Side-chain changes in a minibinder against a GNAT family N-acetyltransferase

Target, a Synechococcales GNAT family N-acetyltransferase or one domain of it: MTQESIRLSPVQPEQLDQLMPLVAAFYAHFGYSYDNDRKRSLLETFLNDGNSGRLWFIVNSDAPVGYVLIAFSFSLEMEGRIAFVDELFIAPEGRSKGTGAWALSLAEAACRELGVGTLRLEAEADNLRAAALYLRQGYGDLGRRLLSKSLDQPNHRPEDT

Starting binder, 63 residues: LSEEELNAASPHLQLLKRSRDDEGRIVYAVILTARQEDGEATEYNAEFIIDTEGDLYVRVISQ

This is the structural model for those sequences.
């Protein structure tokens, strides 16, 4: 058997309407606010800029069951292009043992071809299953804190929405 | 490997070789180590393939 059940398929701009229900499901799972038109517009911009990253459907038995978004960055410390797994989502009907690990492994191969020397991700502290997966896949804990600060946008006004 | 075994495994990869086939696909020859709940590990020869349209998939060759 040379066929496999999991593949990654690049999201094309004309496929964004296919993707958006999966994105909505990801944001609903976490209870985050979600504006479909705004997210769609951001993803159009992302796909148009080849230096921002990559976006794939996760496909199981010819059905899209999730997606993975990789964001590129530069790191002098890592001596070149690095990437973050920004979002990785598998809908419940696509979840089985190993699906996330296979999706990550395929994304790593793609990142190697794109000149990425380091792949990073964030794991929620209370998600022990995901953390165990990432450690088995060879990710190491850097022991650094990720700290975040929101920056106000100049000239944004409510009436400009 | 069957579809169920591939989906059940938590693979660990060792990259052996990168090549390009006659159709222009990029092929990574890898060893997959699938570790079961009892700690037993099985190694498989596999290929990670990137086709000319950018699709990525895996093909298990043999143990």
């Amino acid at each position: 058997m040379t066929q496999e059940s999991i593949r990654l398929s690049p999201v094309q701009p004309e496929q964004l309407d296919q993707l958006m229900p999966l994105v909505a499901a990801f944001y609903a799972h976490f209870g985050y606010s979600y504006d479909n038109d705004r997210k769609r517009s951001l993803l159009e911009t992302f796909l148009n800029d080849g230096n921002s990253g990559r976006l794939w459907f996760i496909v199981n038995s010819d059905a899209p069951v999730g997606y993975v978004l990789i964001a590129f960055s530069f790191s002098l410390e890592m001596e070149g292009r690095i990437a973050f797994v920004d979002e990785l989502f598998i809908a419940p009907e696509g979840r089985s043992k190993g699906t996330g690990a296979w999706a990550l492994s395929l994304a790593e191969a793609a990142c190697r071809e794109l000149g990425v020397g380091t792949l990073r991700l964030e794991a929620e502290a209370d998600n022990l299953r995901a953390a165990a997966l990432y450690l088995r896949q060879g990710y190491g804990d850097l022991g650094r804190r990720l700290l975040s600060k929101s920056l106000d946008q100049p000239n944004h006004r409510p009436e400009d929405t | 490997l069957s579809e169920e075994e591939l989906n059940a495994a938590s693979p660990h990869l060792q990259l052996l070789k990168r090549s390009r086939d006659d159709e222009g696909r990029i092929v990574y020859a890898v060893i997959l180590t699938a570790r079961q709940e009892d700690g037993e590990a099985t190694e498989y020869n596999a290929e990670f393939i990137i086709d000319t349209e950018g699709d990525l998939y895996v093909r298990v060759i043999s143990q």

The site on the target comprised a strand (I6 to P10) with neighbouring W56, a helix running from G98 to E113, the loop at S96 and K97, and the helical residues R136 and Q137. The binder met it with a short helix and four strands. All structures and outcomes here were predicted by a model, and none was checked by experiment. Each mutant was compared with the reference, the best design up to that point, which was initially the starting binder. Changes always refer to binder residues.

D55K ranked much lower than the reference. D55, on the binder's fourth strand, had formed a salt bridge with target R7 and a hydrogen bond with target S9. The mutant could not be placed on the target with confidence. Lysine probably turned the attraction to R7 into repulsion, and it cannot accept a hydrogen bond as a carboxylate does.

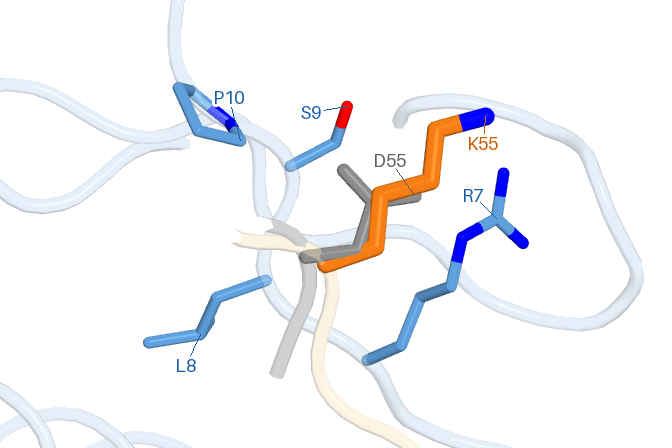
D55K laid onto the reference pose near target R7, L8, S9 and P10, with the old side chain gray, the new one orange and target residues blue. Throughout, dashed lines are the polar contacts of just the one model drawn; only those that persist from model to model count as bonds in the text.

Y57N, on the same strand, also ranked far lower. The ring of Y57 had lain against target R7, whereas the mutant had no reliable placement. An aromatic face suits the long, flat-tipped side chain of arginine, and the small amide of asparagine presumably covered too little of it.

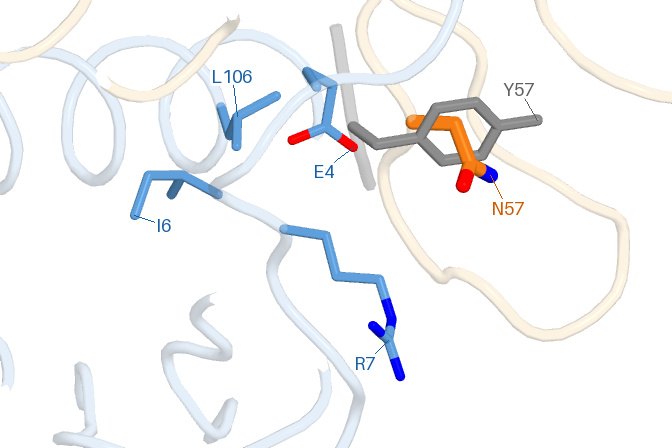
Y57N overlaid on the reference pose, with target E4, I6, R7 and L106.

Y28Q ranked lower. From the binder's second strand, Y28 had rested against target R112 and E113 and hydrogen-bonded to E113. Glutamine can also donate a hydrogen bond, but the mutant's position was uncertain, which suggested that the ring's rigidity and breadth were useful here.

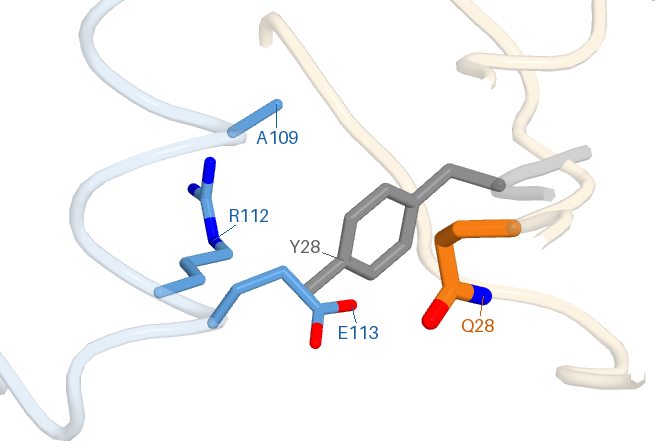
Y28Q beside target A109, R112 and E113.

The combination S10T, R59F and V60I ranked much lower. S10, on the binder's first strand, had contacted target R136, while R59 and V60 on the fourth strand had no consistent partner on the target. No dependable complex emerged. Threonine may have crowded R136, or the other changes may have disturbed the binder's sheet, but the effects could not be separated.

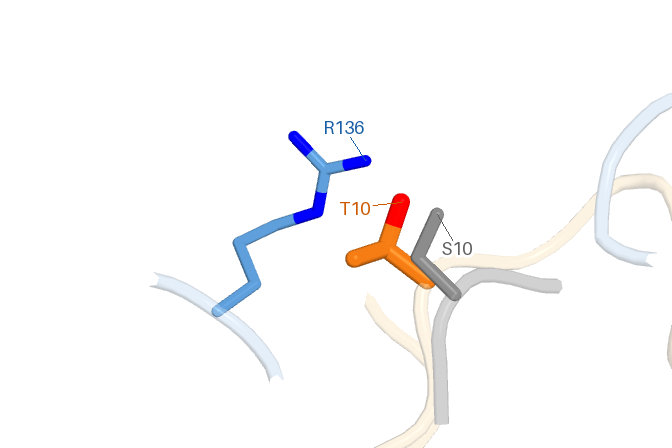
S10T superposed on the reference pose next to target R136.

A8Q left the ranking about level. In the loop after the binder's helix, A8 had made a backbone-to-backbone hydrogen bond with target K97; Q8 leaned against K97 instead. Binder D55 added close contact with target R7, and binder L6 lost its packing with target W102. These exchanges apparently offset one another, and the change was not kept.

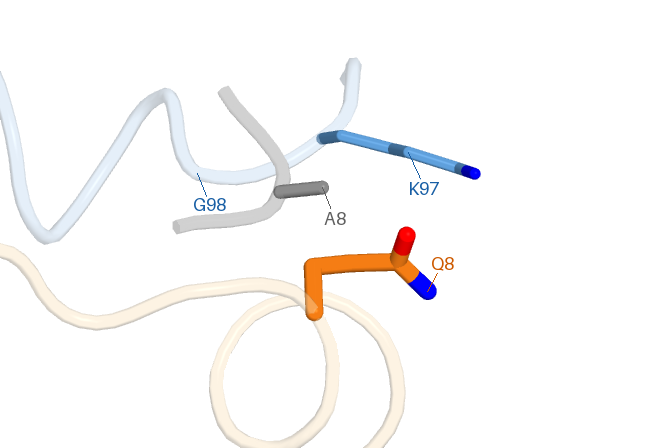
A8Q with target K97 and G98, the earlier binder laid onto the mutant's pose.

A mutant carrying A9S, P11G and R18M, all on the first strand, ranked far lower. A9 had only grazed target K97, G98 and W102, but P11 had sat against A101 and W102, and R18 had formed a salt bridge with E113. The mutant's placement was unresolved. Glycine removed a nonpolar ring and loosened the backbone, and methionine removed a charge, so either could have contributed.

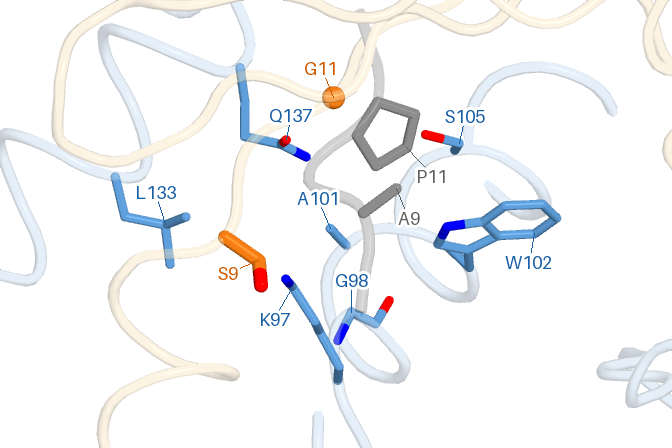
P11G and A9S among target K97, G98, A101, W102, S105, L133 and Q137.

L56K ranked much lower. On the fourth strand, L56 had paired its backbone with target L8 and set its side chain among target L8, W56, L106 and A110. With lysine, the model found no convincing arrangement. The likely cause was the cost of burying a charge in this hydrophobic pocket.

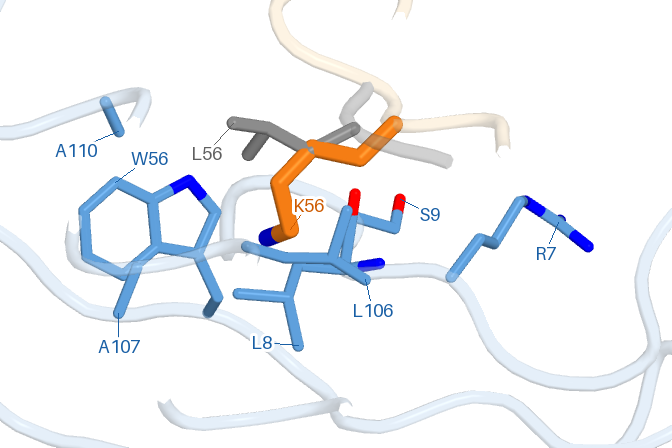
L56K laid onto the reference pose, with target R7, L8, S9, W56, L106, A107 and A110.

Together, L13E, F48H and Y57P ranked far lower. L13 on the first strand had touched target S105, F48 on the third had covered W102, S105 and L106, and Y57 had lain along R7. The mutant was not reliably docked. Glutamate and histidine brought polar groups to a largely nonpolar helix face, and proline lacks the backbone NH that strands use for pairing, so each change was a plausible liability.

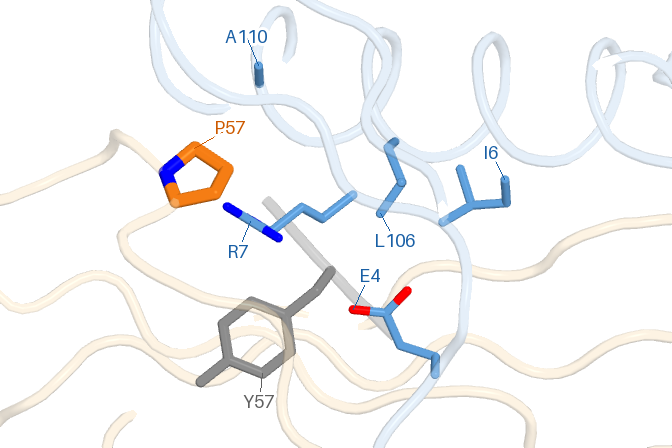
Y57P overlaid on the reference pose, with target E4, I6, R7, L106 and A110.

Combining N7I, R18K and Y28R gave a much lower rank. N7, in the binder's helix, had contacted target S96, while R18 and Y28 had both engaged target E113. Lysine and arginine could in principle still pair with that glutamate, yet no trustworthy complex was obtained. Loss of the Y28 ring would fit the Y28Q result, although it was not isolated here.

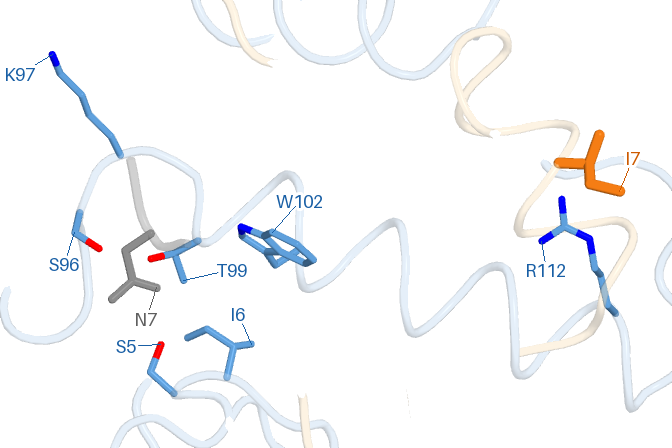
N7I superposed on the reference pose, with target S5, I6, S96, K97, T99, W102 and R112.

The mutant with L13Y, L15K and R59P also ranked far lower. Binder L13 had met target S105, L15 on the same strand had brushed target R112, and R59 had made no lasting contact. The mutant's position remained undetermined. A bulky ring against the target helix, a positive charge near R112 and a proline within the fourth strand were all possible causes.

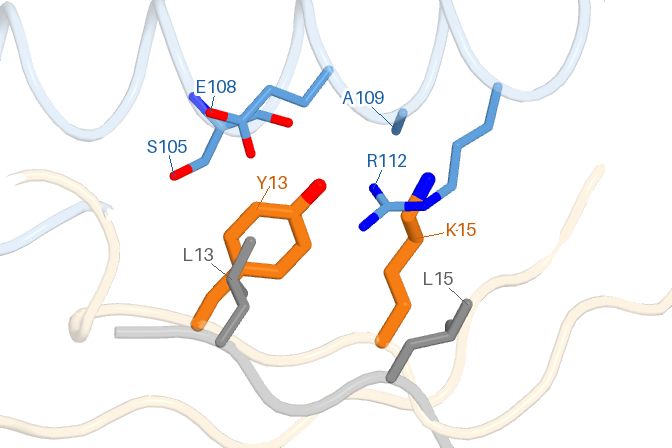
L13Y and L15K laid onto the reference pose near target S105, E108, A109 and R112.

Changing three neighbours on the fourth strand, D55I, L56V and Y57L, lowered the rank sharply. The original residues had held target R7 and S9 and occupied the pocket beside target L8, but the mutant had no credible placement. Isoleucine could form no salt bridge, valine had less reach, and leucine offered no aromatic face. Hydrophobicity alone appeared insufficient along this edge.

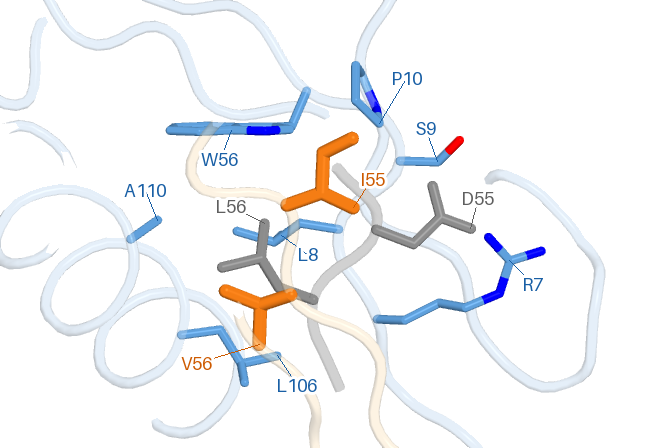
L56V and D55I with target R7, L8, S9, P10, W56, L106 and A110.

E3R, L6R and V60I together ranked lower. In the binder's helix, L6 had lain against target W102 and hydrogen-bonded to it through the backbone; E3 and V60 had no regular target contacts. The mutant could not be positioned with confidence. Replacing leucine with a charged residue beside W102 may have been costly, but its share was unknown.

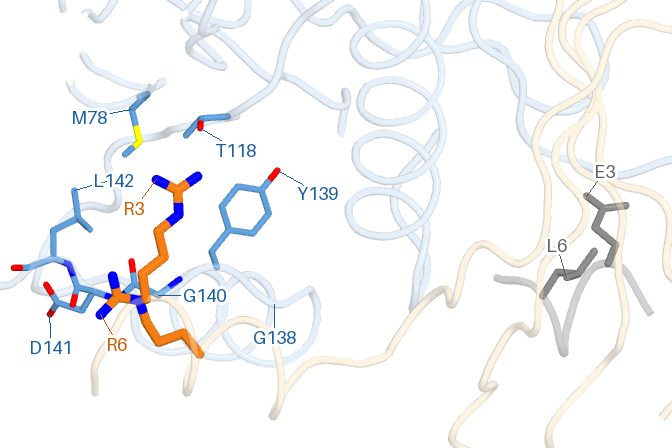
L6R and E3R overlaid on the reference pose, with target M78, T118 and G138 to L142.

E3T alone ranked lower as well. This helix position had made no persistent contact with the target, and the mutant's placement was uncertain, so the contacts did not explain the result. Threonine's poor fit to helices was one possibility.

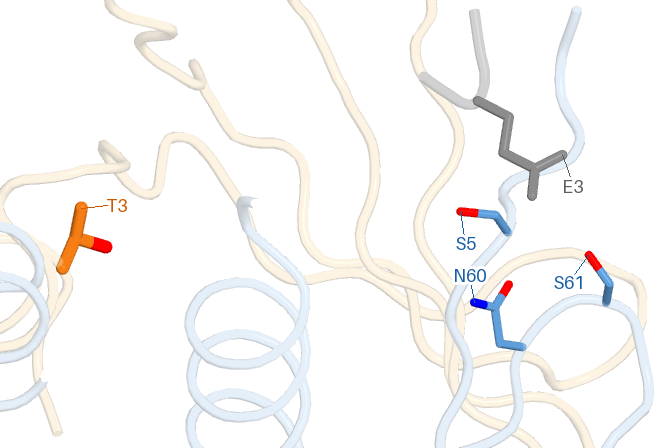
E3T superposed on the reference pose, with target S5, N60 and S61.

The combination E3R, E5L and V58I ranked much higher and became the reference. Helix positions 3 and 5 had no stable target contact before or after. On the fourth strand, V58 had reached only target W102, whereas I58 reached L106 too. The binder also shifted: P11 gained a backbone hydrogen bond to target S105, L15 settled against A109, and F48 reached A110. Packing was lost between binder L6 and target W102, R18 and E113, and Y28 and R112. Isoleucine's extra carbon may have filled the hydrophobic surface better, but no mutant tested it alone, and the helix changes may have acted indirectly.

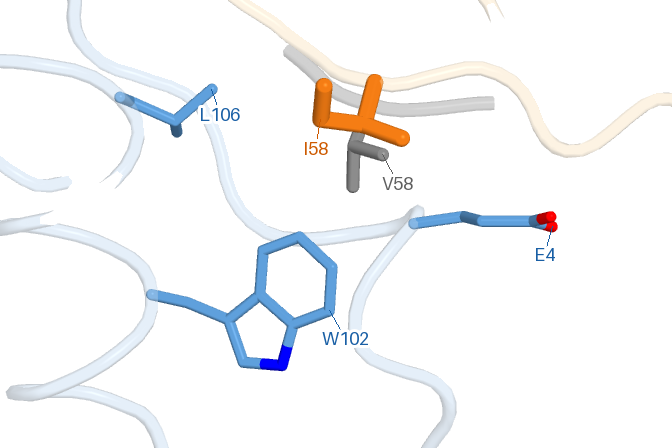
V58I with target E4, W102 and L106.

P11Y, L13Y and L32M ranked far lower than this new reference. Y11 kept proline's contacts with target A101 and W102 and its backbone hydrogen bond to Q137, but lost the bond to S105. Y13 only skimmed the target helix where leucine had rested on S105, while M32, on the second strand, still met W102. Binder H12 gained contacts at target R136 and Q137, and Y28 regained R112, but the contacts of L15 with A109 and F48 with A110 disappeared. The larger rings may have kept the sheet from seating closely.

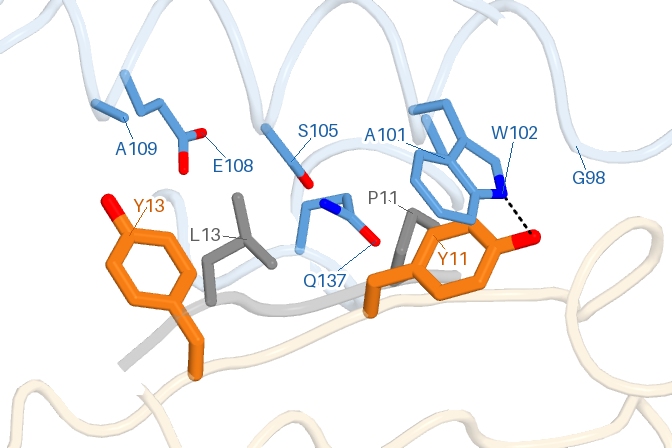
P11Y and L13Y among target G98, A101, W102, S105, E108, A109 and Q137.

L13V by itself ranked much lower. V13 contacted target W102 in place of S105. Binder L6 gained a backbone hydrogen bond with target G98, and Y28 met A109 and R112, but P11 lost its bond to S105, L15 left A109, and E37 no longer lay against K97. Leucine's length and shape probably helped align the first strand on the target helix, consistent with the low ranks of the mutants containing glutamate or tyrosine here.

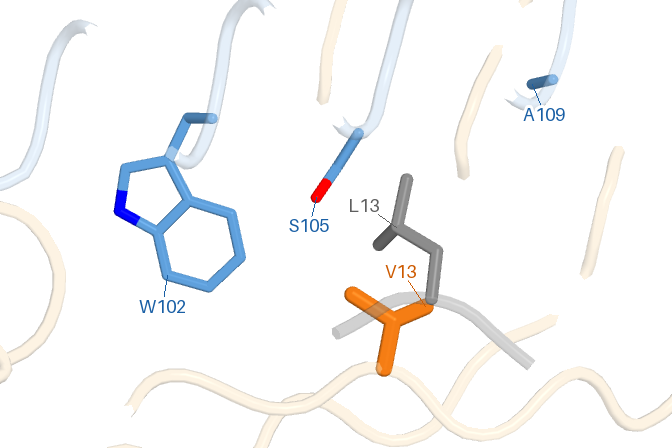
L13V beside target W102, S105 and A109.

P11R ranked lower. Arginine lay against target W102 and S105 instead of A101 and W102, kept the backbone hydrogen bond to Q137 and added a side-chain bond to it, but lost the backbone bond to S105. Elsewhere, packing lapsed between binder I26 and target E113, E37 and K97, and L56 and A110. Accommodating a long, charged side chain seemed to cost more than the added bond returned.

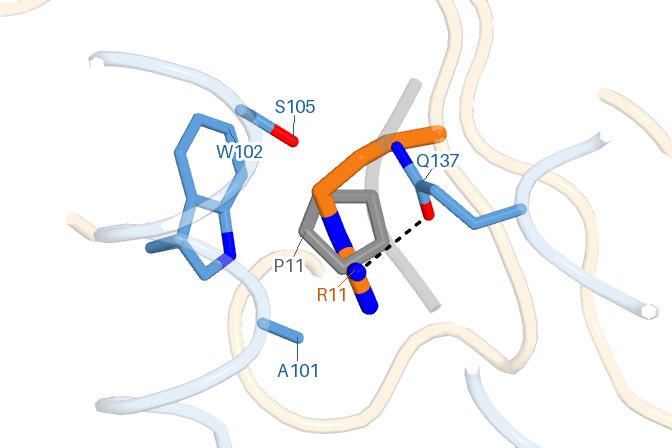
P11R with target A101, W102, S105 and Q137.

A much lower rank followed from E37W, F48Y and Y57W. In a binder loop, W37 contacted target K97 and R136 but gave up glutamate's salt bridge with K97. Y48 hydrogen-bonded to target S105 and retained L106 and A109 but not A110, while W57 still lay against R7. Binder N7 gained a hydrogen bond to target S96 and L56 reached L106, yet P11 lost its bond to S105, L13 left S105, and L15 left A109. The lost charge pair or an altered fit on the helix could have been responsible.

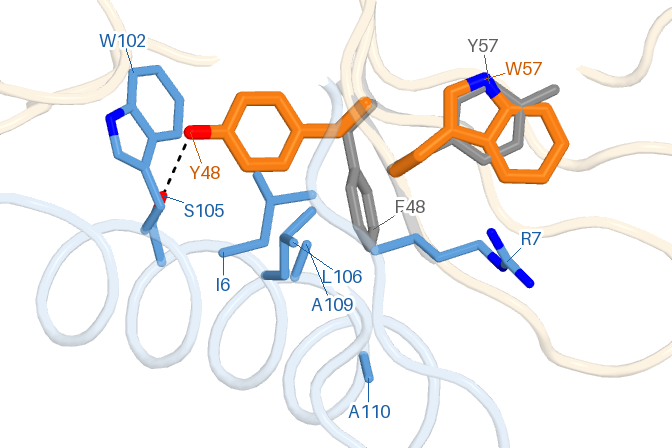
F48Y and Y57W with target I6, R7, W102, S105, L106, A109 and A110.

P11V ranked higher and was carried forward. Valine lay against target W102 and S105, giving up proline's contact with A101 and backbone bond to S105 while keeping the backbone bond to Q137. Binder L6 gained contact with target S5, and I26 lost E113. Arginine had touched the same residues, so the difference probably lay in valine being compact, nonpolar and well suited to a strand. Unlike R11, V11 also preserved the packing of binder E37 and L56.

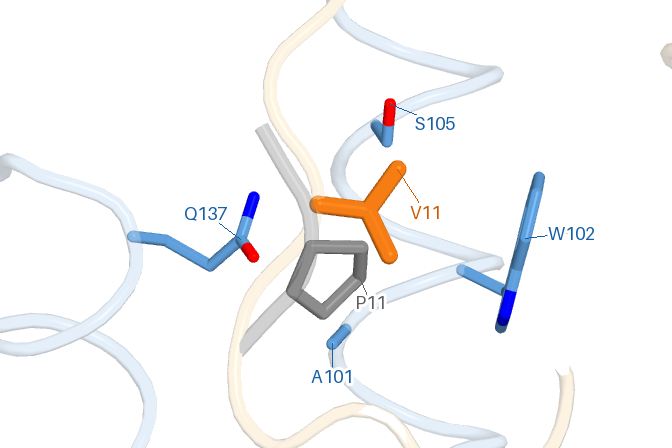
P11V with target A101, W102, S105 and Q137.

The best design overall carried E3R, E5L, P11V and V58I and ranked far higher than the starting binder, with a confidently predicted interface. In its final model, binder L5 also lay against target W102.

Final binder: LSRELLNAASVHLQLLKRSRDDEGRIVYAVILTARQEDGEATEYNAEFIIDTEGDLYIRVISQ

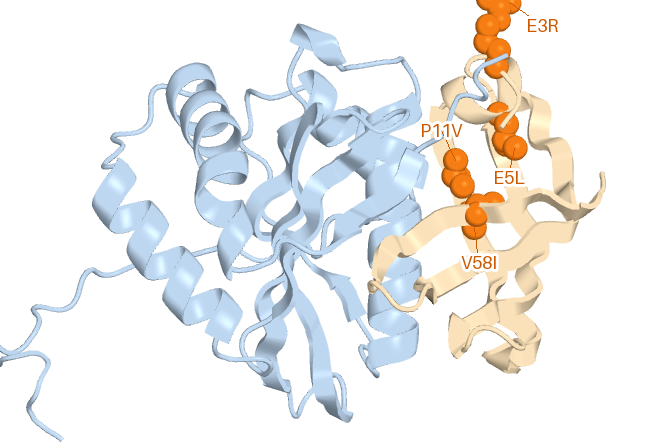
The final complex, with the target pale blue, the binder pale orange and side chains that differ from the start as orange spheres.

For this target, the predictions favored a nonpolar binder surface over W102, L106, A109 and A110 of the helix, with matched polar residues at its edges. The fourth strand was best served by acidic D55 facing target R7 and S9, leucine at 56 in the pocket by target L8 and W56, and aromatic Y57 against R7. On the helix face, they favored compact valine at binder position 11 and leucine at 13, accompanied by L15, L32, F48 and I58. Around the rim, binder Y28 and R18 met target E113, and binder E37 paired with K97. Evidence from single changes was available for positions 11, 13, 28, 55, 56 and 57; the other interface preferences rested on combined changes and modelled contacts.

The predictions disfavored positive charge at binder positions 11, 55 and 56, small amides in place of the tyrosines at 28 and 57, and shortening L13. Mutants that put proline in the fourth strand or larger rings against the target helix also ranked lower, though always with other changes present. An added hydrogen bond did not bring a higher rank when packing was lost elsewhere.